The target was a DUF86 domain-containing protein from Bacteroidota: MKPDITDFLEDILKYSEMARQVKETTSLDVLNSFSLESLALSKSLEVIGEAVKQIPETTRNNYPEIPWSQIARLRDKLIHHYWNTEMIRLIDIVENYLPDLERVVKQILEDLNAE

The starting antibody Fv, with its heavy chain (HC) and light chain (LC) each numbered sequentially, was: VH: EVQLVESGGGLIQPGGSLRLSCAASGLSLNNRLMSWVRQAPGKGLEWVSVISNLGLTAYADSVKGRFTISRDNSKNTLYLQMNSLRAEDTAVYYCARESLSEYSWGQGTLVTVSS VL: DIQMTQSPSSLSASVGDRVTITCQASQDISYFVNWYQQKPGKAPKLLIYDADLLHTGVPSRFSGSGSGTDFTFTISSLQPEDIATYYCQQNFTFPYTFGQGTRLEIK

Co-folded model of the target and the binder:
Amino acid sequence: MKPDITDFLEDILKYSEMARQVKETTSLDVLNSFSLESLALSKSLEVIGEAVKQIPETTRNNYPEIPWSQIARLRDKLIHHYWNTEMIRLIDIVENYLPDLERVVKQILEDLNAE
Amino acid sequence: EVQLVESGGGLIQPGGSLRLSCAASGLSLNNRLMSWVRQAPGKGLEWVSVISNLGLTAYADSVKGRFTISRDNSKNTLYLQMNSLRAEDTAVYYCARESLSEYSWGQGTLVTVSS
Amino acid sequence: DIQMTQSPSSLSASVGDRVTITCQASQDISYFVNWYQQKPGKAPKLLIYDADLLHTGVPSRFSGSGSGTDFTFTISSLQPEDIATYYCQQNFTFPYTFGQGTRLEIK
Repeated sequence: MKPDITDFLEDILKYSEMARQVKETTSLDVLNSFSLESLALSKSLEVIGEAVKQIPETTRNNYPEIPWSQIARLRDKLIHHYWNTEMIRLIDIVENYLPDLERVVKQILEDLNAE
Repeated sequence: EVQLVESGGGLIQPGGSLRLSCAASGLSLNNRLMSWVRQAPGKGLEWVSVISNLGLTAYADSVKGRFTISRDNSKNTLYLQMNSLRAEDTAVYYCARESLSEYSWGQGTLVTVSS
Repeated sequence: DIQMTQSPSSLSASVGDRVTITCQASQDISYFVNWYQQKPGKAPKLLIYDADLLHTGVPSRFSGSGSGTDFTFTISSLQPEDIATYYCQQNFTFPYTFGQGTRLEIK
């Protein structure tokens, strides 16, 4: 069956929490090396990028402050890369873009539940 | 308006050192990737280095071990410490500030390495 | 390192002409190519990012296309102010490398 938008929104929150925990509990040296933590971070952001691709454009247009297309394209970059050369970008996204994305996704979920 | 202003260029002999600065006005450098890109006279563009707000760095092979990128968020300033300068380092050096949706460049500062 | 081979190295065209510049990557880089315009004595200006996305404020006569290894930059109707050198750049992986540039002149 085709997953509904709620499943994708919940995936964004779930993997954002994992990415934040890995970034907060792991030294930059370990994240910038081949490690279970760097792989978990990379996979989390890949899943987030894929889930963002599934959010309808009409929904995304209500929140133009989020760089939706660039986050969605992150998955395409990650599936072509080994972890090491992109970790600077991945950590940047976790720190500087995920908090606003999480806030917006929570708002979208609340709006859907109220209908 | 966001402006990036480079300074610290000049004429230096081979083996010498210079420190370039890039001051931002109109907004904070916090939470942004910052880069140096150079262009030798009459030549194309060459990426030099990048730094994240957490201090993760990457360097082009041609400068690795000789150049150090750093930032001072309290002064809203990006730096490039250039040691063991060579004639091939002669270039205009641009700083650049990037986000997922915006890219800004300064106007450059000229470094000339000549005896 | 990923090499970006840009063609042609220089180009003359008349106002109103369609102009095409190509860039070839030494490996598959998906769509992670930027295009820059640089006028003499000025910093580069981003026109197109991620192969086909127009940067804010860039006129619609500029466009890009391609994926994988082959990329195209197009000016649909050349204007006098478009005289510049144009560069492709891969932003797929560090070090982010540039093509050698295409100098565009008006006949």

Every structure and binding outcome described here was predicted by computer, and none was measured in an experiment.

The first round tried HC Leu56→Trp + LC Asp50→His, which was predicted to diminish binding sharply. HC Leu56 had rested against target Leu28, Asn32, Ile88 and Ile91, while LC Asp50 had formed a salt bridge with target Arg73. The variant could not be placed reliably on the target. Crowding by tryptophan or loss of the negative charge could each have been responsible.

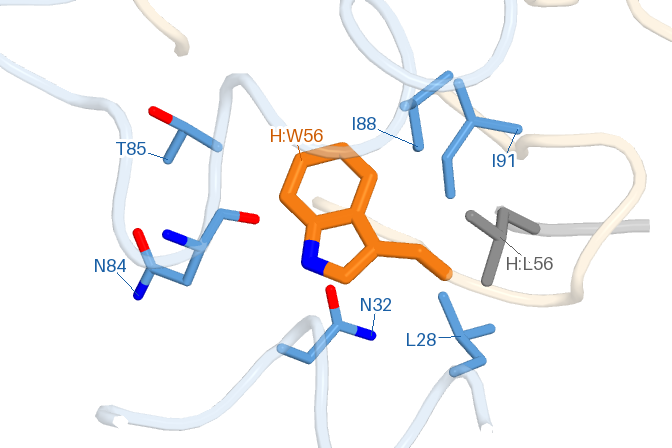
HC Leu56→Trp is shown near target Leu28, Asn32, Ile88 and Ile91, with the old side chain gray, the new one orange and the target's residues blue. Here and below, any dashes link polar atoms that lie close in one sampled model; only those that persist from model to model count as bonds in the text.

With HC Ala58→Tyr + LC Tyr31→Gly, predicted binding stayed about level. HC Ala58 had only grazed target Ile88, whereas tyrosine lay against Thr85 and Ile88 and hydrogen-bonded to the backbone of Asn84 and Thr85. Glycine gave up the LC Tyr31 ring's contacts with target Arg73 and Asp76, leaving a backbone hydrogen bond to Arg73. Gain and loss may have cancelled, and the starting design remained the parent.

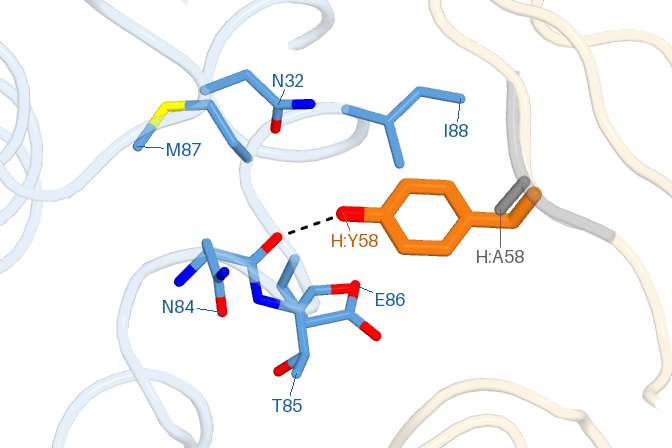
HC Ala58→Tyr is shown beside target Asn84, Thr85 and Ile88.

HC Leu54→Ala, in round three, left the design about as likely to bind, by the model. The leucine in CDR-H2 had touched target Leu28 and Glu95, and alanine kept only Leu28. The Glu95 contact apparently mattered little, but the substitution offered no advantage and was not kept.

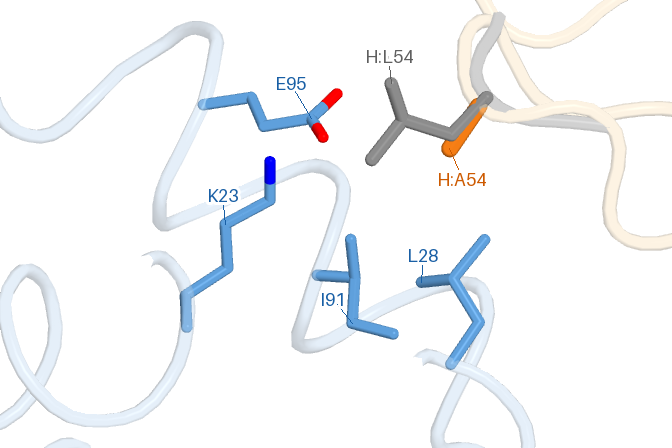
HC Leu54→Ala is shown with target Leu28 and Glu95.

Next came HC Val50→Ala + HC Leu56→Tyr + HC Ser99→Lys, and the design was far less likely to bind, by the model. HC Val50 and Ser99 had only brushed target Ile88 and Tyr97, respectively, while HC Leu56 had covered a largely hydrophobic patch. No dependable complex emerged. A bulky ring at HC 56 was again a suspect, though the other substitutions could not be cleared.

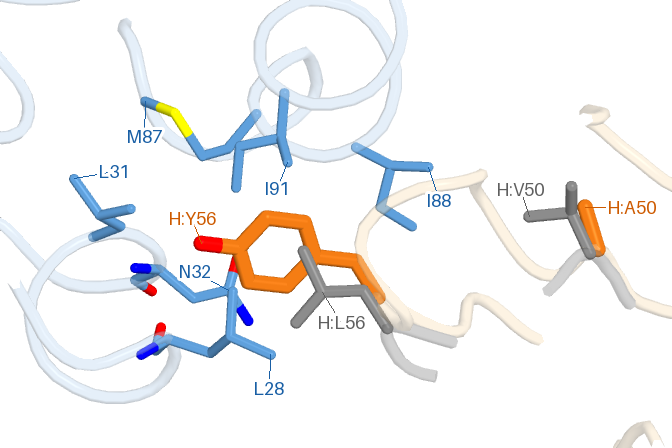
HC Leu56→Tyr and HC Val50→Ala are overlaid on the parent's pose near target Leu28, Ile88 and Ile91.

Round five, HC Asn31→Met + HC Leu56→Val + LC Ser30→Arg, was predicted to diminish binding severely. HC Asn31 had made a backbone hydrogen bond to target Asn96, and LC Ser30 had touched target His80. The model found no convincing arrangement for the variant. Replacements for HC Leu56 both larger and smaller had now fared poorly, suggesting that leucine fitted its patch, although none had been tested alone.

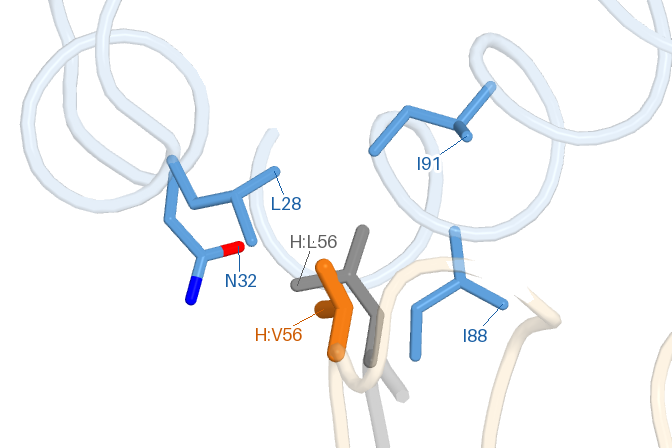
HC Leu56→Val is shown among target Leu28, Asn32, Ile88 and Ile91.

The single substitution HC Asn53→Gly was predicted to boost binding. Asparagine had hydrogen-bonded to target Glu95, and glycine made no lasting contact. Nearby, HC Leu33 gained a backbone hydrogen bond to target Asp92 and HC Val50 settled against Ile88, although HC Glu98 lost its salt bridge to Arg89. Glycine's flexibility may have let CDR-H2 and its neighbours sit more comfortably. This design became the parent.

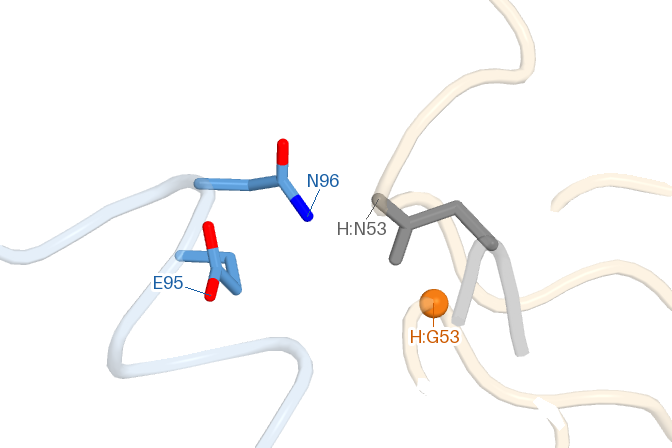
HC Asn53→Gly is shown near target Glu95 and Asn96.

LC Leu53→Phe made that parent less likely to bind, by the model. Leucine had leaned on target Arg73, and the ring reached Ser69 as well. However, HC Arg97 lost a salt bridge to target Asp92, and HC Leu33 and Leu100 lost backbone hydrogen bonds to Asp92 and Gln70. In this parent, the extra local contact seemed to come at the heavy chain's expense.

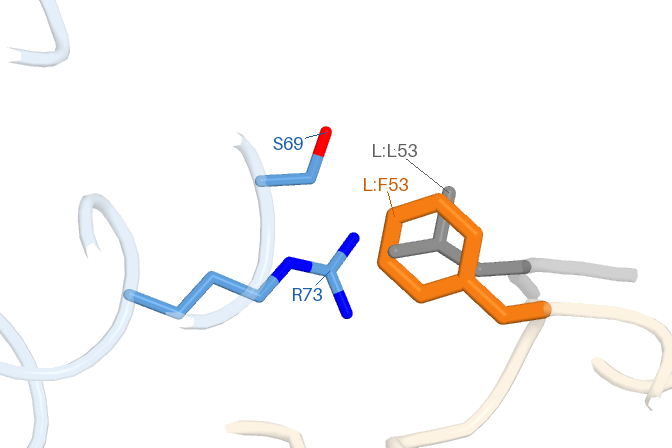
LC Leu53→Phe is shown with target Ser69 and Arg73.

Round eight paired LC Tyr31→His + LC Leu53→Phe, and predicted binding fell below the parent's. Histidine kept tyrosine's contact with target Arg73 but not its hold on Asp76. Phenylalanine spread across target Ser69, Gln70 and Arg73, yet the salt bridge from HC Arg97 to Asp92 disappeared again, so the same trade may have been at work.

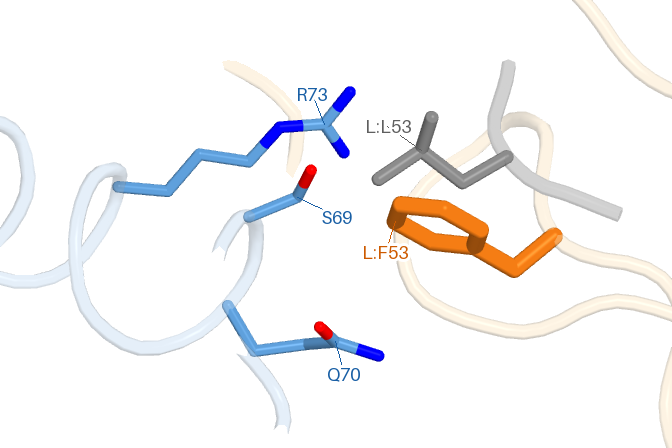
LC Leu53→Phe is shown against target Ser69, Gln70 and Arg73.

For HC Val50→Thr + HC Glu102→Tyr + LC Phe92→Arg, the prediction was a steep drop in binding. In the parent, HC Val50 touched target Ile88, the HC Glu102 backbone bonded to Tyr97, and LC Phe92 lay against His80 and His81. The variant had no trustworthy placement. Making two hydrophobic contact residues polar might have hurt, but the cause could not be isolated.

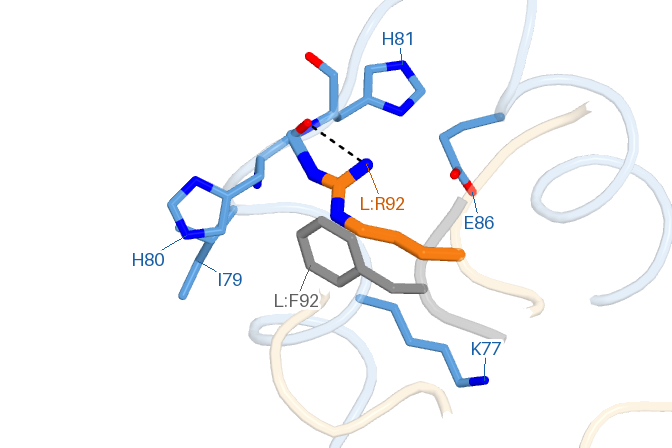
LC Phe92→Arg is shown near target Lys77, His80 and His81.

Round ten brought HC Ser99→Ala + LC Tyr31→Arg + LC Leu53→Phe, which was predicted to diminish binding. Alanine still touched target Tyr97 but lacked the hydroxyl that had bonded to Asp92. Arginine lost tyrosine's hydrogen bond to target Asp76 and put a positive charge beside Arg73, while phenylalanine again reached Ser69. The missing bonds and charge repulsion were plausible costs, and the parent stood.

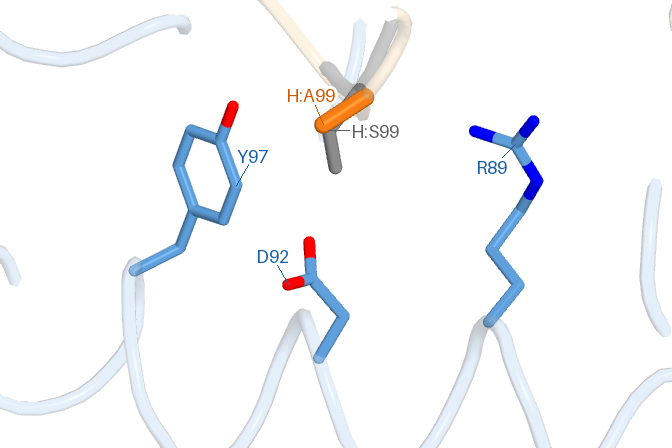
HC Ser99→Ala is shown with target Arg89, Asp92 and Tyr97.

After HC Ser101→Asp + LC Phe32→Asn, the design was more likely to bind, by the model. Aspartate in CDR-H3 kept serine's contact with target Pro67 and its backbone bond to Tyr97, and added a side-chain hydrogen bond to Tyr97. Where phenylalanine had simply lain against target Asp76 and Lys77, asparagine hydrogen-bonded to the Asp76 backbone and to Lys77. Both seemed to suit their polar partners, and they were carried forward together.

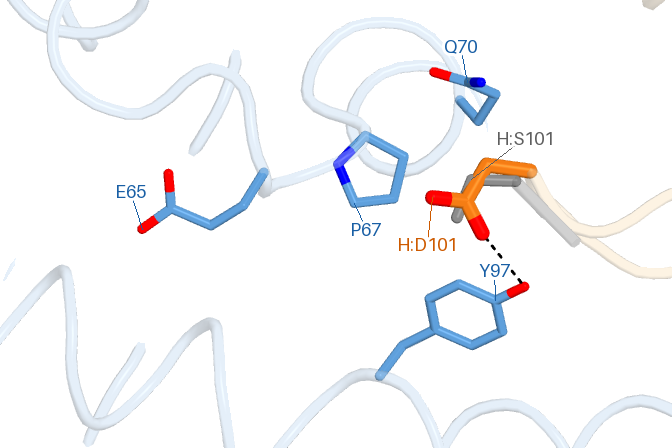
HC Ser101→Asp is shown beside target Pro67 and Tyr97.

HC Arg97→Tyr + LC Leu53→Asp + LC Thr93→Asn followed, and was predicted to diminish binding greatly. Tyrosine could not reproduce the HC Arg97 salt bridge to target Asp92. Aspartate put a charge where leucine had touched target Ser69 and Gln70, while LC Thr93 had scarcely met Thr85. With the complex too uncertain to interpret, the lost salt bridge was only a likely contributor.

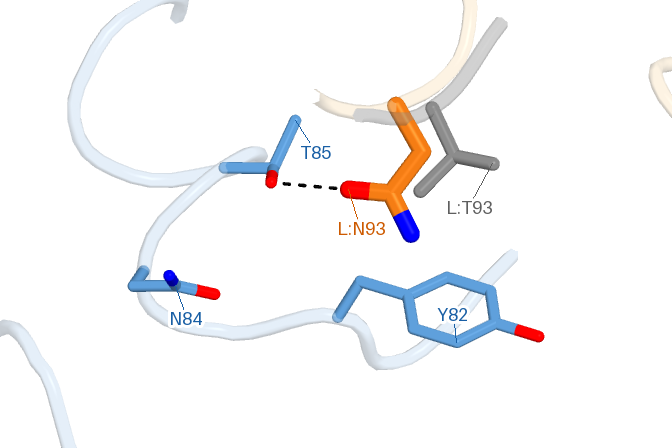
LC Thr93→Asn is shown near target Tyr82, Asn84 and Thr85.

In round thirteen, LC Tyr31→Val + LC Asp50→Ser left the design less likely to bind, by the model. Valine touched target Asp76 and Lys77, where tyrosine had touched Arg73 and Asp76. Serine preserved the backbone bond to target Arg73 but lost the salt bridge that LC Asp50 now made with Lys77. That basic stretch probably favored an acidic partner, and the parent was retained.

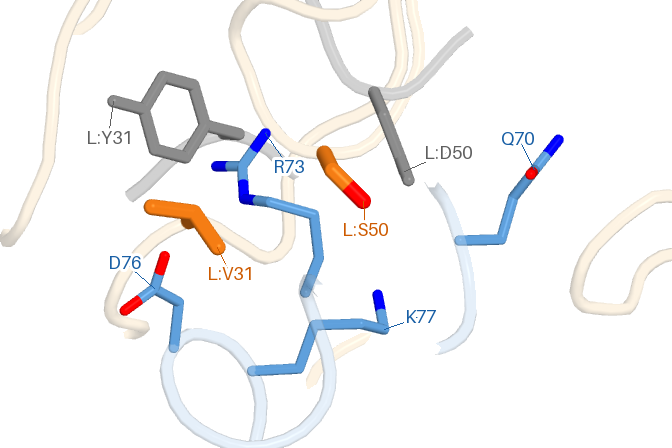
LC Tyr31→Val and LC Asp50→Ser are shown with target Arg73, Asp76 and Lys77.

HC Ser52→Asn + LC Phe92→Leu was predicted to boost binding. Asparagine maintained serine's contact with target Ile88 and added a hydrogen bond to its backbone, perhaps through its longer reach. Leucine in CDR-L3 kept the backbone bond to target Arg89 and also nestled against Lys77, whose long carbon chain can accommodate a hydrophobic neighbour. Their separate shares were unknown, and both entered the parent.

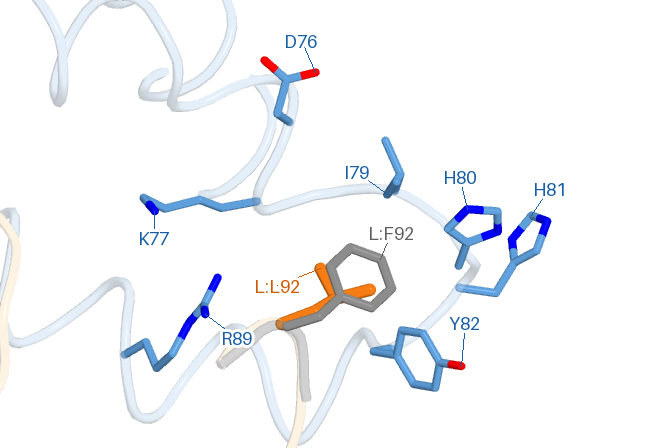
LC Phe92→Leu is shown among target Lys77, Ile79 and Arg89.

Round fifteen combined HC Asn31→Ser + LC Leu53→Phe + LC Thr93→Val, giving a design more likely to bind, by the model. Serine retained asparagine's contacts with target Glu95 and Asn96 and added a side-chain hydrogen bond to Asn96. Valine found hydrophobic partners in target Ile79 and Tyr82, where threonine had only skimmed Thr85. Phenylalanine extended leucine's contact with target Ser69 to Gln70 and Arg73, this time leaving the HC Arg97 salt bridge intact. The changed parent may have accommodated the ring, or the other substitutions may have outweighed its cost. All three were kept.

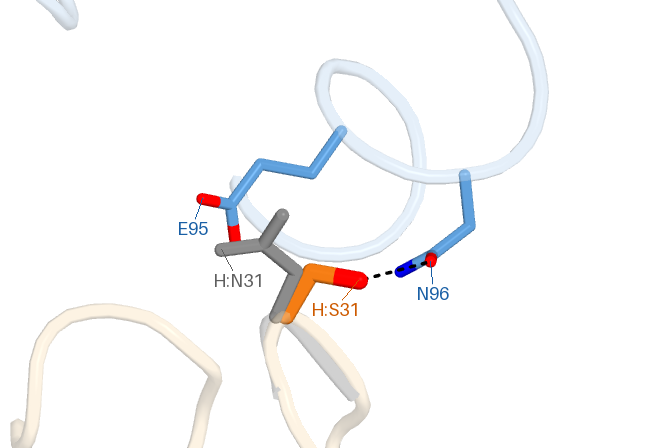
HC Asn31→Ser is shown with target Glu95 and Asn96.

With HC Leu100→Gly + LC Asn32→Asp, the design was much less likely to bind, by the model. HC Leu100 had sat among target Leu74, Lys77, Ile93 and Tyr97, a space glycine could not fill. Aspartate lacked the amide with which LC Asn32 could donate a hydrogen bond to the target Asp76 backbone, and brought a like charge near that residue. Either might explain why the model settled on no credible complex.

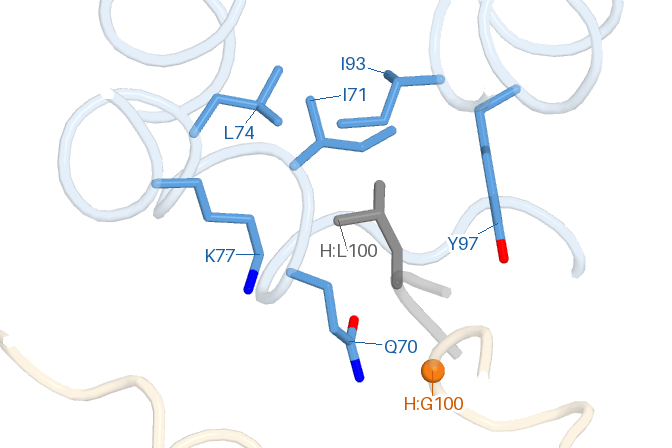
HC Leu100→Gly is overlaid on the parent's pose among target Leu74, Lys77, Ile93 and Tyr97.

LC Asn32→Phe + LC Phe94→Tyr was predicted to diminish binding. Restoring phenylalanine at LC 32 exchanged the hydrogen bonds to target Asp76 and Lys77 for simple contact. Tyrosine at LC 94 still touched target Thr85 and Ile88 but lost the Arg89 contact and the backbone bond to Thr85. HC Leu100 also shifted from target Leu74 and Lys77 toward Pro67 and Gln70. These losses plausibly added up, and neither substitution was kept.

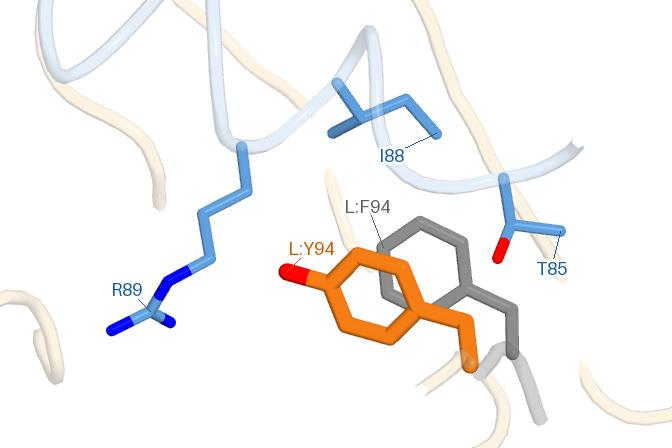
LC Phe94→Tyr is shown beside target Thr85, Ile88 and Arg89.

The best design overall came from round fifteen and was far more likely to bind than the start, by the model, with a confidently predicted interface. It carried HC Asn31→Ser + HC Ser52→Asn + HC Asn53→Gly + HC Ser101→Asp + LC Phe32→Asn + LC Leu53→Phe + LC Phe92→Leu + LC Thr93→Val.

Its sequence was: VH: EVQLVESGGGLIQPGGSLRLSCAASGLSLNSRLMSWVRQAPGKGLEWVSVINGLGLTAYADSVKGRFTISRDNSKNTLYLQMNSLRAEDTAVYYCARESLDEYSWGQGTLVTVSS VL: DIQMTQSPSSLSASVGDRVTITCQASQDISYNVNWYQQKPGKAPKLLIYDADFLHTGVPSRFSGSGSGTDFTFTISSLQPEDIATYYCQQNLVFPYTFGQGTRLEIK

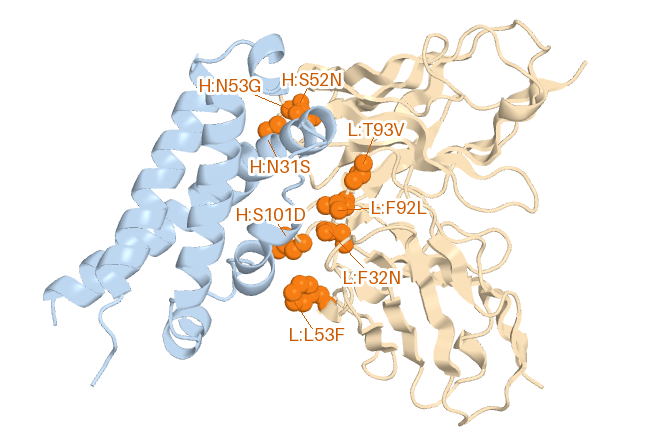
The whole final complex is shown with the target pale blue, the binder pale orange and the side chains that differ from the start as orange spheres.

For this target, the predictions favored well-fitted hydrophobic side chains supported by specific polar bonds, though most of the evidence came from combined substitutions. HC Leu100 occupied the space around target Leu74, Ile93 and Tyr97. HC Leu33, Val50 and Leu56 and LC Phe94 surrounded target Ile88, and LC Leu92 and Val93 covered Ile79.

Among the polar positions, the predictions favored HC Arg97 and Ser99 facing target Asp92, acidic LC Asp50 and Asp52 facing Lys77 and Arg73, and a neutral amide at LC 32 for Asp76 and Lys77. HC Ser31, Asn52 and Asp101 supplied hydrogen bonds to target Asn96, the Ile88 backbone and Tyr97, respectively. Glycine at HC 53 was the only gain shown by a substitution on its own.

The predictions argued against resizing HC Leu56, stripping the side chain from HC Leu100, removing the charges at HC 97 or LC 50, and placing like charges beside target Arg73 or Asp76. They also counselled caution with phenylalanine at LC 53, where a wider local contact appeared in a better-scoring design only when the heavy chain kept its hold on target Asp92.